Target, Elongin-B: MMDVFLMIRRKKLTIFTDAKDTTTVLELKKMIEGILKVPPPSQMLFNKDSQLMEDEKTLAEYGLTSATAKAQSPAPIGLALRKENGEFEALDLTPYSAPPDLPDVMKSQETNGQEQMDQH

Starting nanobody binder, numbered sequentially rather than by an antibody scheme: EVQLVESGGGVVQPGGSLRLSCAASGFTVSINVMYWYRQAAGIERELIASITRSRTILYVDSVKGRFTISRDNSENTMYLQMNSLRAEDTGLYYCAADVKLGGRPIRQYWGQGTLVTVSS

All structures and effects described here came from a prediction model, not from measurement, and may not reflect real binding.

## Variant 1: T56A, I106E

Binder Thr56 in CDR2 had hydrogen-bonded to target Thr17 and rested against Thr17 and Met31, whereas binder Ile106 in CDR3 had no stable contact. Due to T56A and I106E, the predicted interaction was reinforced, and this became the running best. Ala56 kept only the contact with target Met31, Glu106 grazed target Lys37, and some packing elsewhere was lost. Attraction between glutamate and lysine may have outweighed these losses, although neither mutation was tested alone.

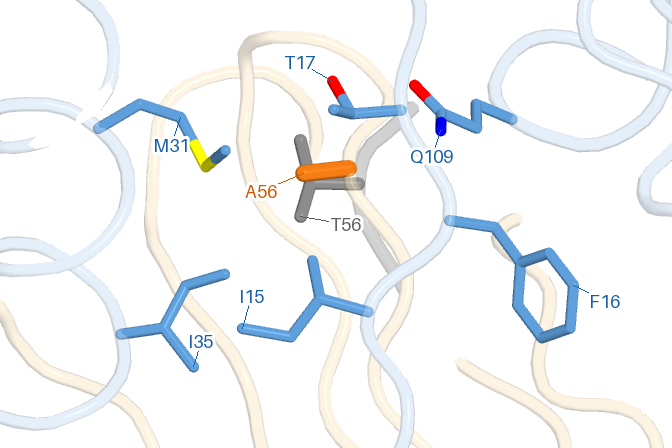
T56A near target Phe16, Thr17 and Met31, with the old side chain gray, the new one orange and target residues blue. These views use one predicted model apiece and draw its polar contacts as dashes; the description keeps to bonds found in a majority of the models.

## Variant 2: T52M, R55N, A56Q

In CDR2, Thr52 had lain against target Ile35, Arg55 had brushed target Phe16 and Asp18, and Ala56 had met target Met31. In this variant, the modelled interaction was greatly weakened. No reliable binding arrangement emerged, possibly because the longer side chains at 52 and 56 crowded the target helix.

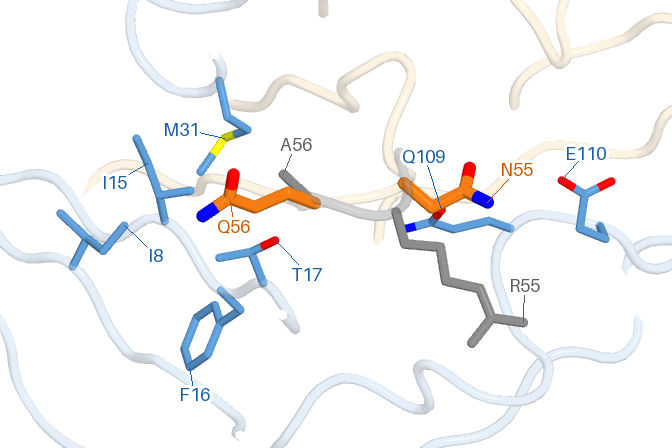
R55N and A56Q, superposed on the earlier pose, near target Phe16, Thr17 and Met31.

## Variant 3: S54R, A56T, R104S

Binder Ser54 had skimmed target Thr17, Asp18 and Met31, and binder Ala56 had rested on Met31; Arg104 in CDR3 had no lasting contact. Predicted binding was roughly at parity with the running best, which was retained. In a shifted pose, Thr56 regained its hydrogen bond to target Thr17, while Arg54 made only marginal contacts and Ser104 no stable ones. That hydrogen bond thus seemed to offer little net benefit.

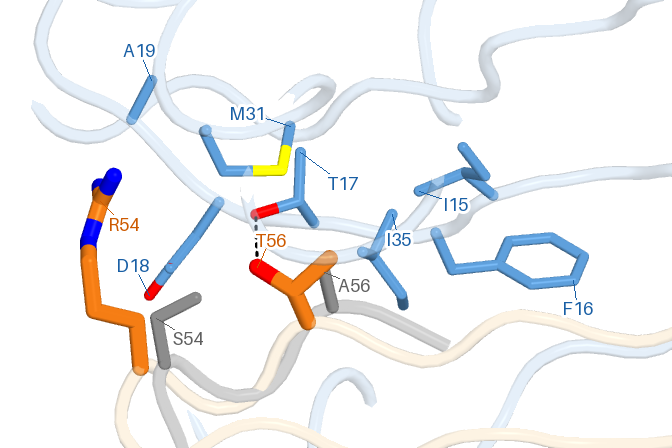
A56T and S54R near target Thr17, Asp18 and Met31.

## Variant 4: Y35I, D98L

Tyr35 in CDR1 and Asp98 in CDR3 had both held target Lys37, by a hydrogen bond and a salt bridge, respectively. With Y35I and D98L, the binder was expected to bind far more loosely. It could not be placed with confidence, plausibly because the lysine lost both polar partners to hydrocarbon side chains at once.

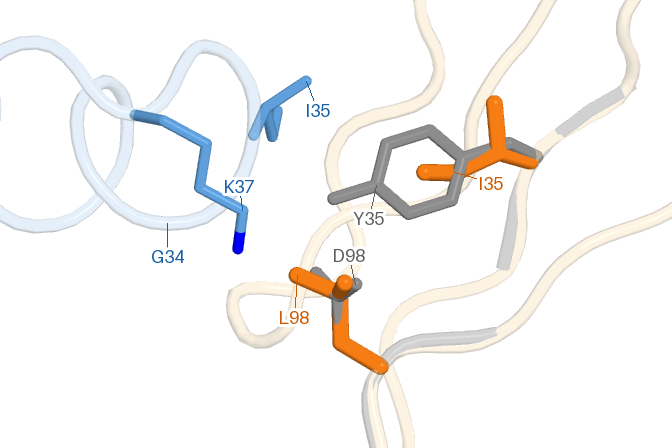
Y35I and D98L, superposed on the earlier pose, near target Gly34, Ile35 and Lys37.

## Variant 5: V33T, R55G, G103N

Val33 in CDR1 had grazed target Gly34, binder Arg55 had brushed target Phe16 and Asp18, and Gly103 in CDR3 had no consistent contact. The mutations were predicted to strongly disfavor complex formation. No dependable complex was obtained, which the faint original contacts did not explain.

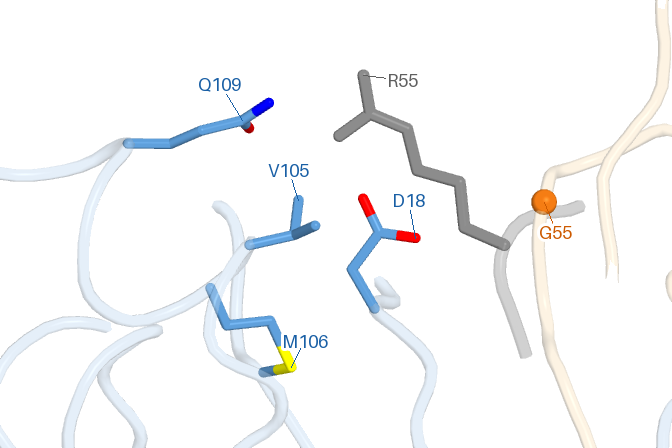
R55G near target Asp18, Val105, Met106 and Gln109.

## Variant 6: V33T, T52S, Q108R

Binder Val33 had lightly touched target Gly34, binder Thr52 had leaned on target Ile35, and Gln108 in CDR3 had no stable partner. Carrying these mutations, the binder was predicted to bind much more readily and became the running best.

The pose shifted, and Thr33 hydrogen-bonded to the backbone of target Gly34, which a valine side chain cannot do. Binder Ser52 and Ser50 lay against target Ile35, Arg108 grazed target Lys37, and framework Asp61 gained a salt bridge to target Arg9. Binder Tyr35 lost its bond to target Lys37, and Ala56 its packing with target Met31. The new hydroxyl at 33 and smaller residue at 52 may together have improved the fit against the helix.

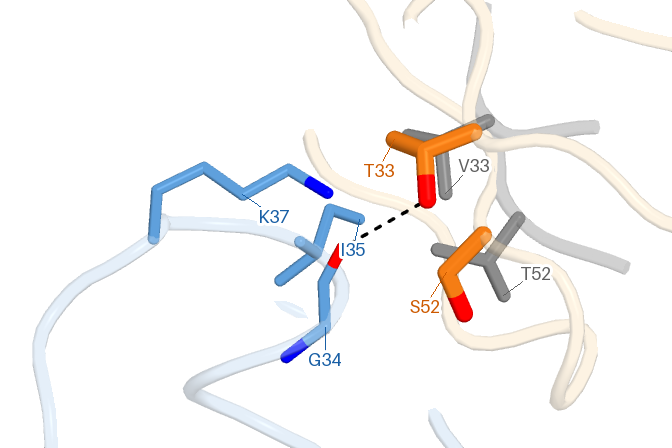
T52S and V33T near target Gly34, Ile35 and Lys37.

## Variant 7: V29F, S52T, A56I

Val29 in CDR1 had no persistent contact, binder Ser52 had met target Ile35, and binder Ala56 had skimmed target Ile15, Phe16, Thr17 and Ile35. Due to these mutations, the computed interaction was undermined. Phe29 stayed unengaged, Thr52 still met target Ile35, and Ile56 pressed against target Thr17, Met31 and Ile35. The added bulk may have displaced the binder, since the pose shifted and Thr33 lost its bond to target Gly34.

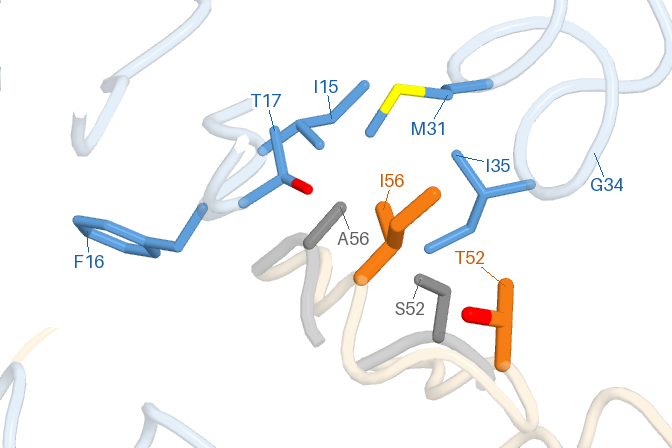
A56I and S52T near target Thr17, Met31, Gly34 and Ile35.

## Variant 8: S52D, R55K, D98F

On the binder, Ser52 had contacted target Ile35, Arg55 had grazed target Phe16, and Asp98 had formed a salt bridge with target Lys37. In this variant, the predicted interaction was severely weakened. Lys55 remained peripheral, Asp52 sat against target Ile35, and Phe98 touched Lys37 without pairing its charge. A carboxylate beside a hydrophobic residue and a nonpolar ring beside a lysine probably outweighed contacts gained elsewhere.

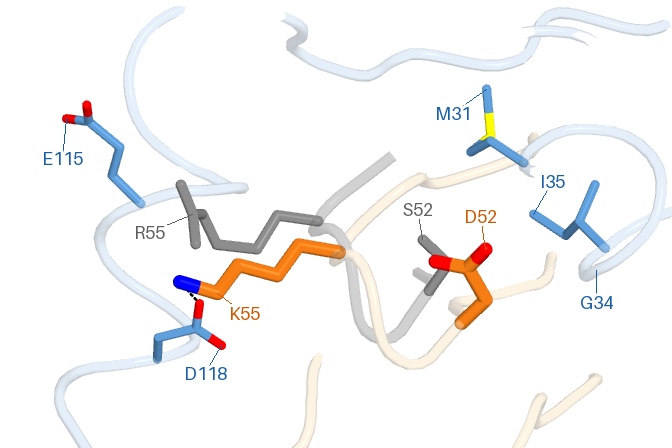
R55K and S52D near target Met31, Ile35 and Asp118.

## Variant 9: T33V, A56I

Binder Thr33 had hydrogen-bonded to the backbone of target Gly34, and binder Ala56 had lightly touched target residues 15–17 and Ile35. The predicted result for binding was a loss relative to the running best. Val33 met target Ile35 and Lys37 without the hydrogen bond, and Ile56 reached target Thr17, Met31 and Ile35. The pose shifted, and binder Leu58 left target Ile35. The new packing apparently did not repay these losses.

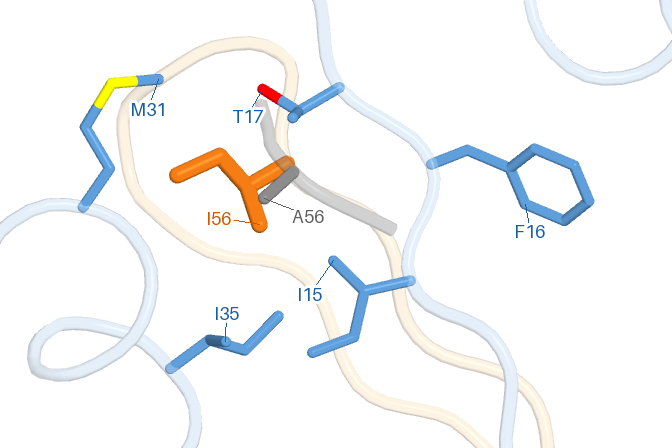
A56I near target Thr17, Met31 and Ile35.

## Variant 10: R55N, Y59W, D98S

Tyr59 in CDR2 had paired its backbone with that of target Thr14 and lain against target Phe16 and Pro103. Binder Arg55 had brushed Phe16, and binder Asp98 had been salt-bridged to target Lys37. With these mutations, the binder was expected to bind more tightly, and it became the running best.

Trp59 kept the backbone bond and spread across target Met7, Thr14, Phe16 and Pro103, while Asn55 and Ser98 made only glancing contacts. In the shifted pose, binder Tyr35 bonded to the backbone of target Ile35, binder Glu106 paired with target Lys37, and framework Lys64 left target Thr14 and the like-charged Arg9. The broader ring plausibly covered the hydrophobic patch better, although its contribution was not isolated.

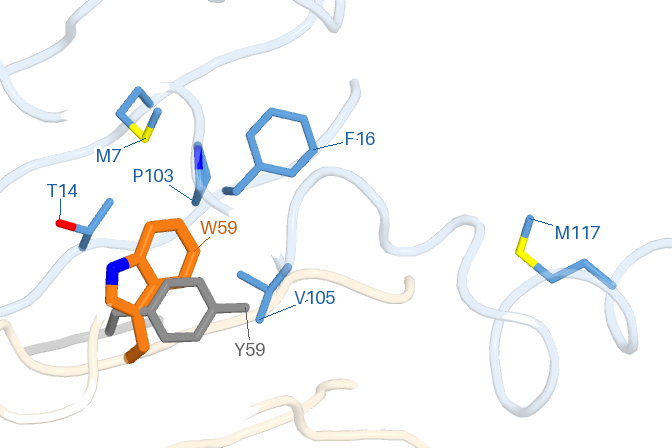
Y59W near target Met7, Thr14, Phe16 and Pro103.

## Variant 11: N55L, I57L, W59Y

Binder Asn55 had grazed target Phe16, and binder Ile57 had shared a backbone hydrogen bond with it while touching target Val105. Trp59 had covered the patch around target Met7. The mutations were predicted to heavily disfavor complex formation. Leu55 stayed peripheral and the backbone bonds at 57 and 59 survived, but Tyr59 no longer covered target Met7 or Thr14. Binder Tyr35 also lost its hydrogen bond, and Lys64 returned toward target Arg9. The smaller ring and shifted pose may both have contributed.

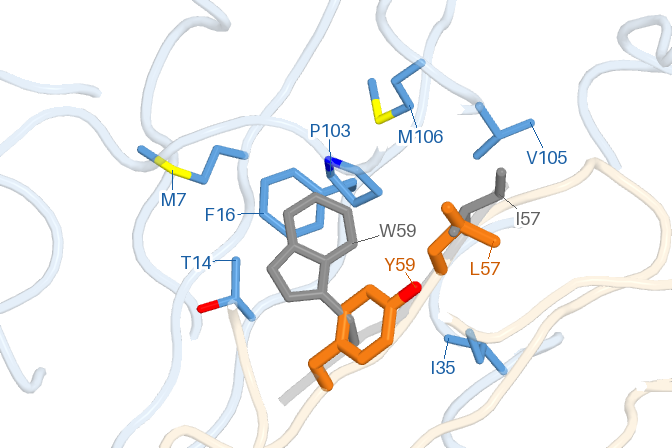
W59Y and I57L near target Met7, Phe16, Pro103 and Val105.

## Variant 12: A56I, I57R

Binder Ala56 had skimmed target residues 15–17 and Ile35, while binder Ile57 had bonded to target Phe16 and leaned on target Val105. Carrying A56I and I57R, the binder was predicted to bind less readily. Arg57 kept the backbone bond but lost Val105, suggesting that a charged side chain suited this spot poorly. Ile56 again met target Thr17, Met31 and Ile35, in a shifted pose lacking binder Tyr35's hydrogen bond.

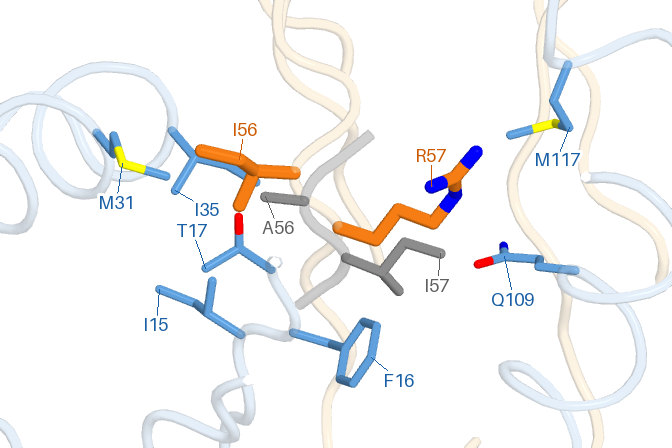
I57R and A56I near target Phe16, Thr17, Met31 and Ile35.

## Variant 13: N55Y, S98L, E106D

Binder Asn55 had brushed target Phe16, and binder Ser98 had grazed target Lys37, the salt-bridge partner of binder Glu106. Due to these mutations, the modelled interaction was badly undermined. No trustworthy placement was found. The shorter aspartate may have reached the lysine less easily, while leucine made its surroundings less polar.

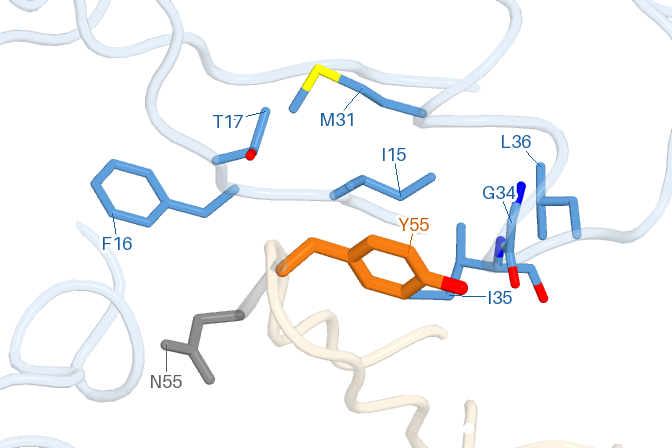
N55Y, superposed on the earlier pose, near target Phe16, Thr17 and Met31.

## Variant 14: Y35I, W59L

Binder Tyr35 had hydrogen-bonded to the backbone of target Ile35, and binder Trp59 had covered target Met7, Thr14, Phe16 and Pro103. In this variant, the predicted interaction was greatly weakened. The new isoleucine made no stable contact, and Leu59 kept only the backbone bond to target Thr14. Backbone pairing apparently could not compensate for losing both aromatic side chains.

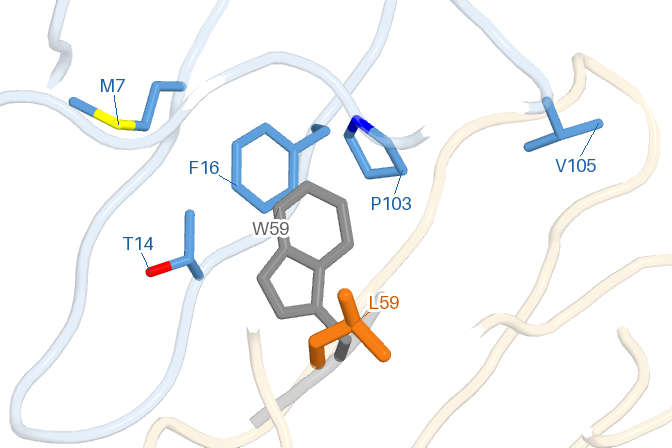
W59L near target Met7, Thr14, Phe16 and Pro103.

## Variant 15: S52Y, A56K, S98P

On the binder, Ser52 had rested on target Ile35, Ala56 had skimmed that residue and target residues 15–17, and Ser98 had brushed target Lys37. Computed binding showed a large loss relative to the running best. The binder's position became uncertain. Tyrosine and lysine may have overfilled the space beside the helix, and proline may have distorted CDR3.

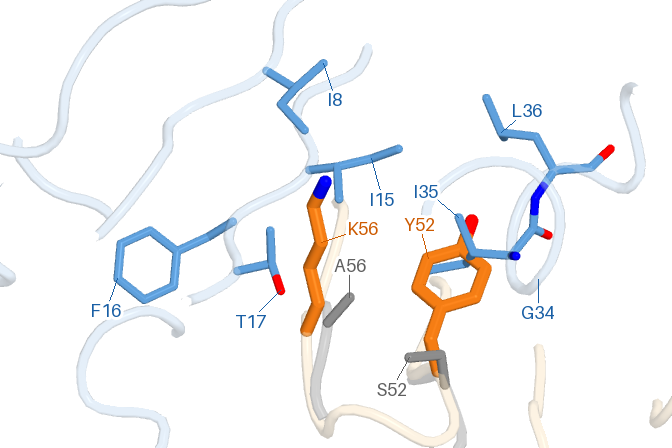
S52Y and A56K, superposed on the earlier pose, near target Ile15, Thr17 and Ile35.

## Variant 16: T33W, S52R

Binder Thr33 and Ser52 had both lain against target Ile35, with Thr33 also bonding to target Gly34. With T33W and S52R, the binder was expected to bind far more loosely. No well-defined complex emerged, probably because the large side chains prevented close approach to the helix.

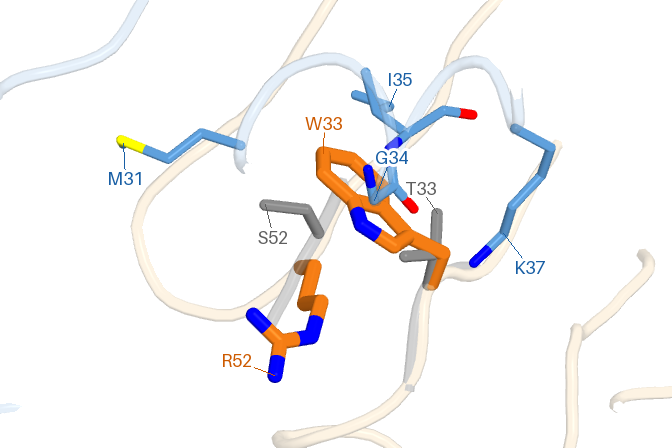
T33W and S52R, superposed on the earlier pose, near target Gly34, Ile35 and Lys37.

## Variant 17: A56I, W59Y, E106S

On the binder, Ala56 had made light contacts around target Thr17, Trp59 had covered the target's Met7 patch, and Glu106 had paired with target Lys37. The mutations were predicted to sharply disfavor complex formation. No reliable arrangement resulted; crowding at 56, a smaller ring and the missing charge could each have contributed.

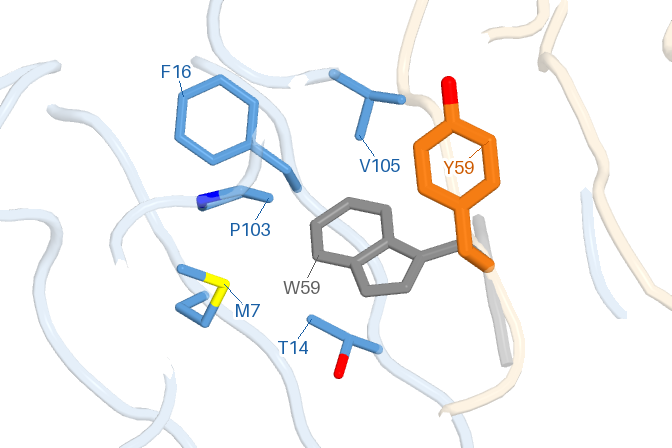
W59Y, superposed on the earlier pose, near target Met7, Thr14, Phe16 and Pro103.

## Variant 18: T33I, A56I, W59Y

On the binder, Thr33 had engaged target Gly34 and Ile35, Ala56 had sat lightly near target Thr17, and Trp59 had spanned the target's Met7 patch. Carrying these mutations, the binder was predicted to bind much less readily. It moved to another surface, where Ile33 met target Leu52 and Glu54, Ile56 met target Met44 and Phe88, and Tyr59 paired backbones with target Leu91. The move suggested that the original site no longer fitted well.

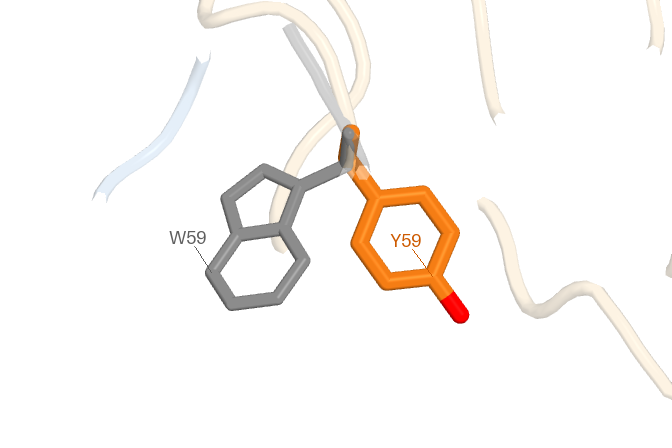
W59Y, with the earlier binder superposed on the variant's pose.

## Final design

Variant 10 was the best overall and was predicted to bind far better than the start, through a confidently modelled interface. It carried V33T, T52S, R55N, T56A, Y59W, D98S, I106E and Q108R.

Final sequence: EVQLVESGGGVVQPGGSLRLSCAASGFTVSINTMYWYRQAAGIERELIASISRSNAILWVDSVKGRFTISRDNSENTMYLQMNSLRAEDTGLYYCAASVKLGGRPERRYWGQGTLVTVSS

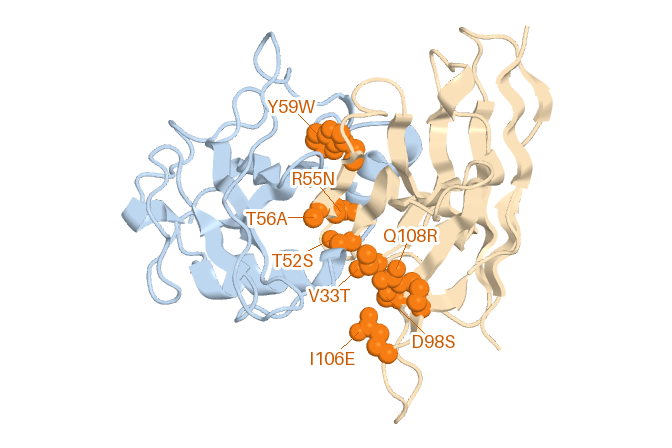
The final complex, with the target pale blue, the binder pale orange and side chains that differ from the start as orange spheres.

## What the predictions favored

Along the target's Lys12–Phe16 stretch, the predictions favored backbone pairing through binder positions 57, 59 and 61. The preferred side chains were hydrophobic at 57 and 58, with Ile57 on target Val105 and Leu58 on target Leu13, Ile15 and Ile35. A broad aromatic, Trp59, covered target Met7, Phe16 and Pro103. Acidic binder residues Asp61 and Glu106 paired with target Arg9 and Lys37, respectively.

At the target's helical Gly34 and Ile35, the predictions favored hydroxyl-bearing Thr33 and Tyr35 on the binder to bond to the backbone, alongside small residues at 50, 52 and 56.

Because mutations always came in groups, the features to avoid remained inferences: bulky or charged residues at 52, anything larger than threonine at 56, loss of the hydroxyl at 33 or 35, arginine at 57, a smaller side chain at 59, and nonpolar residues at 98.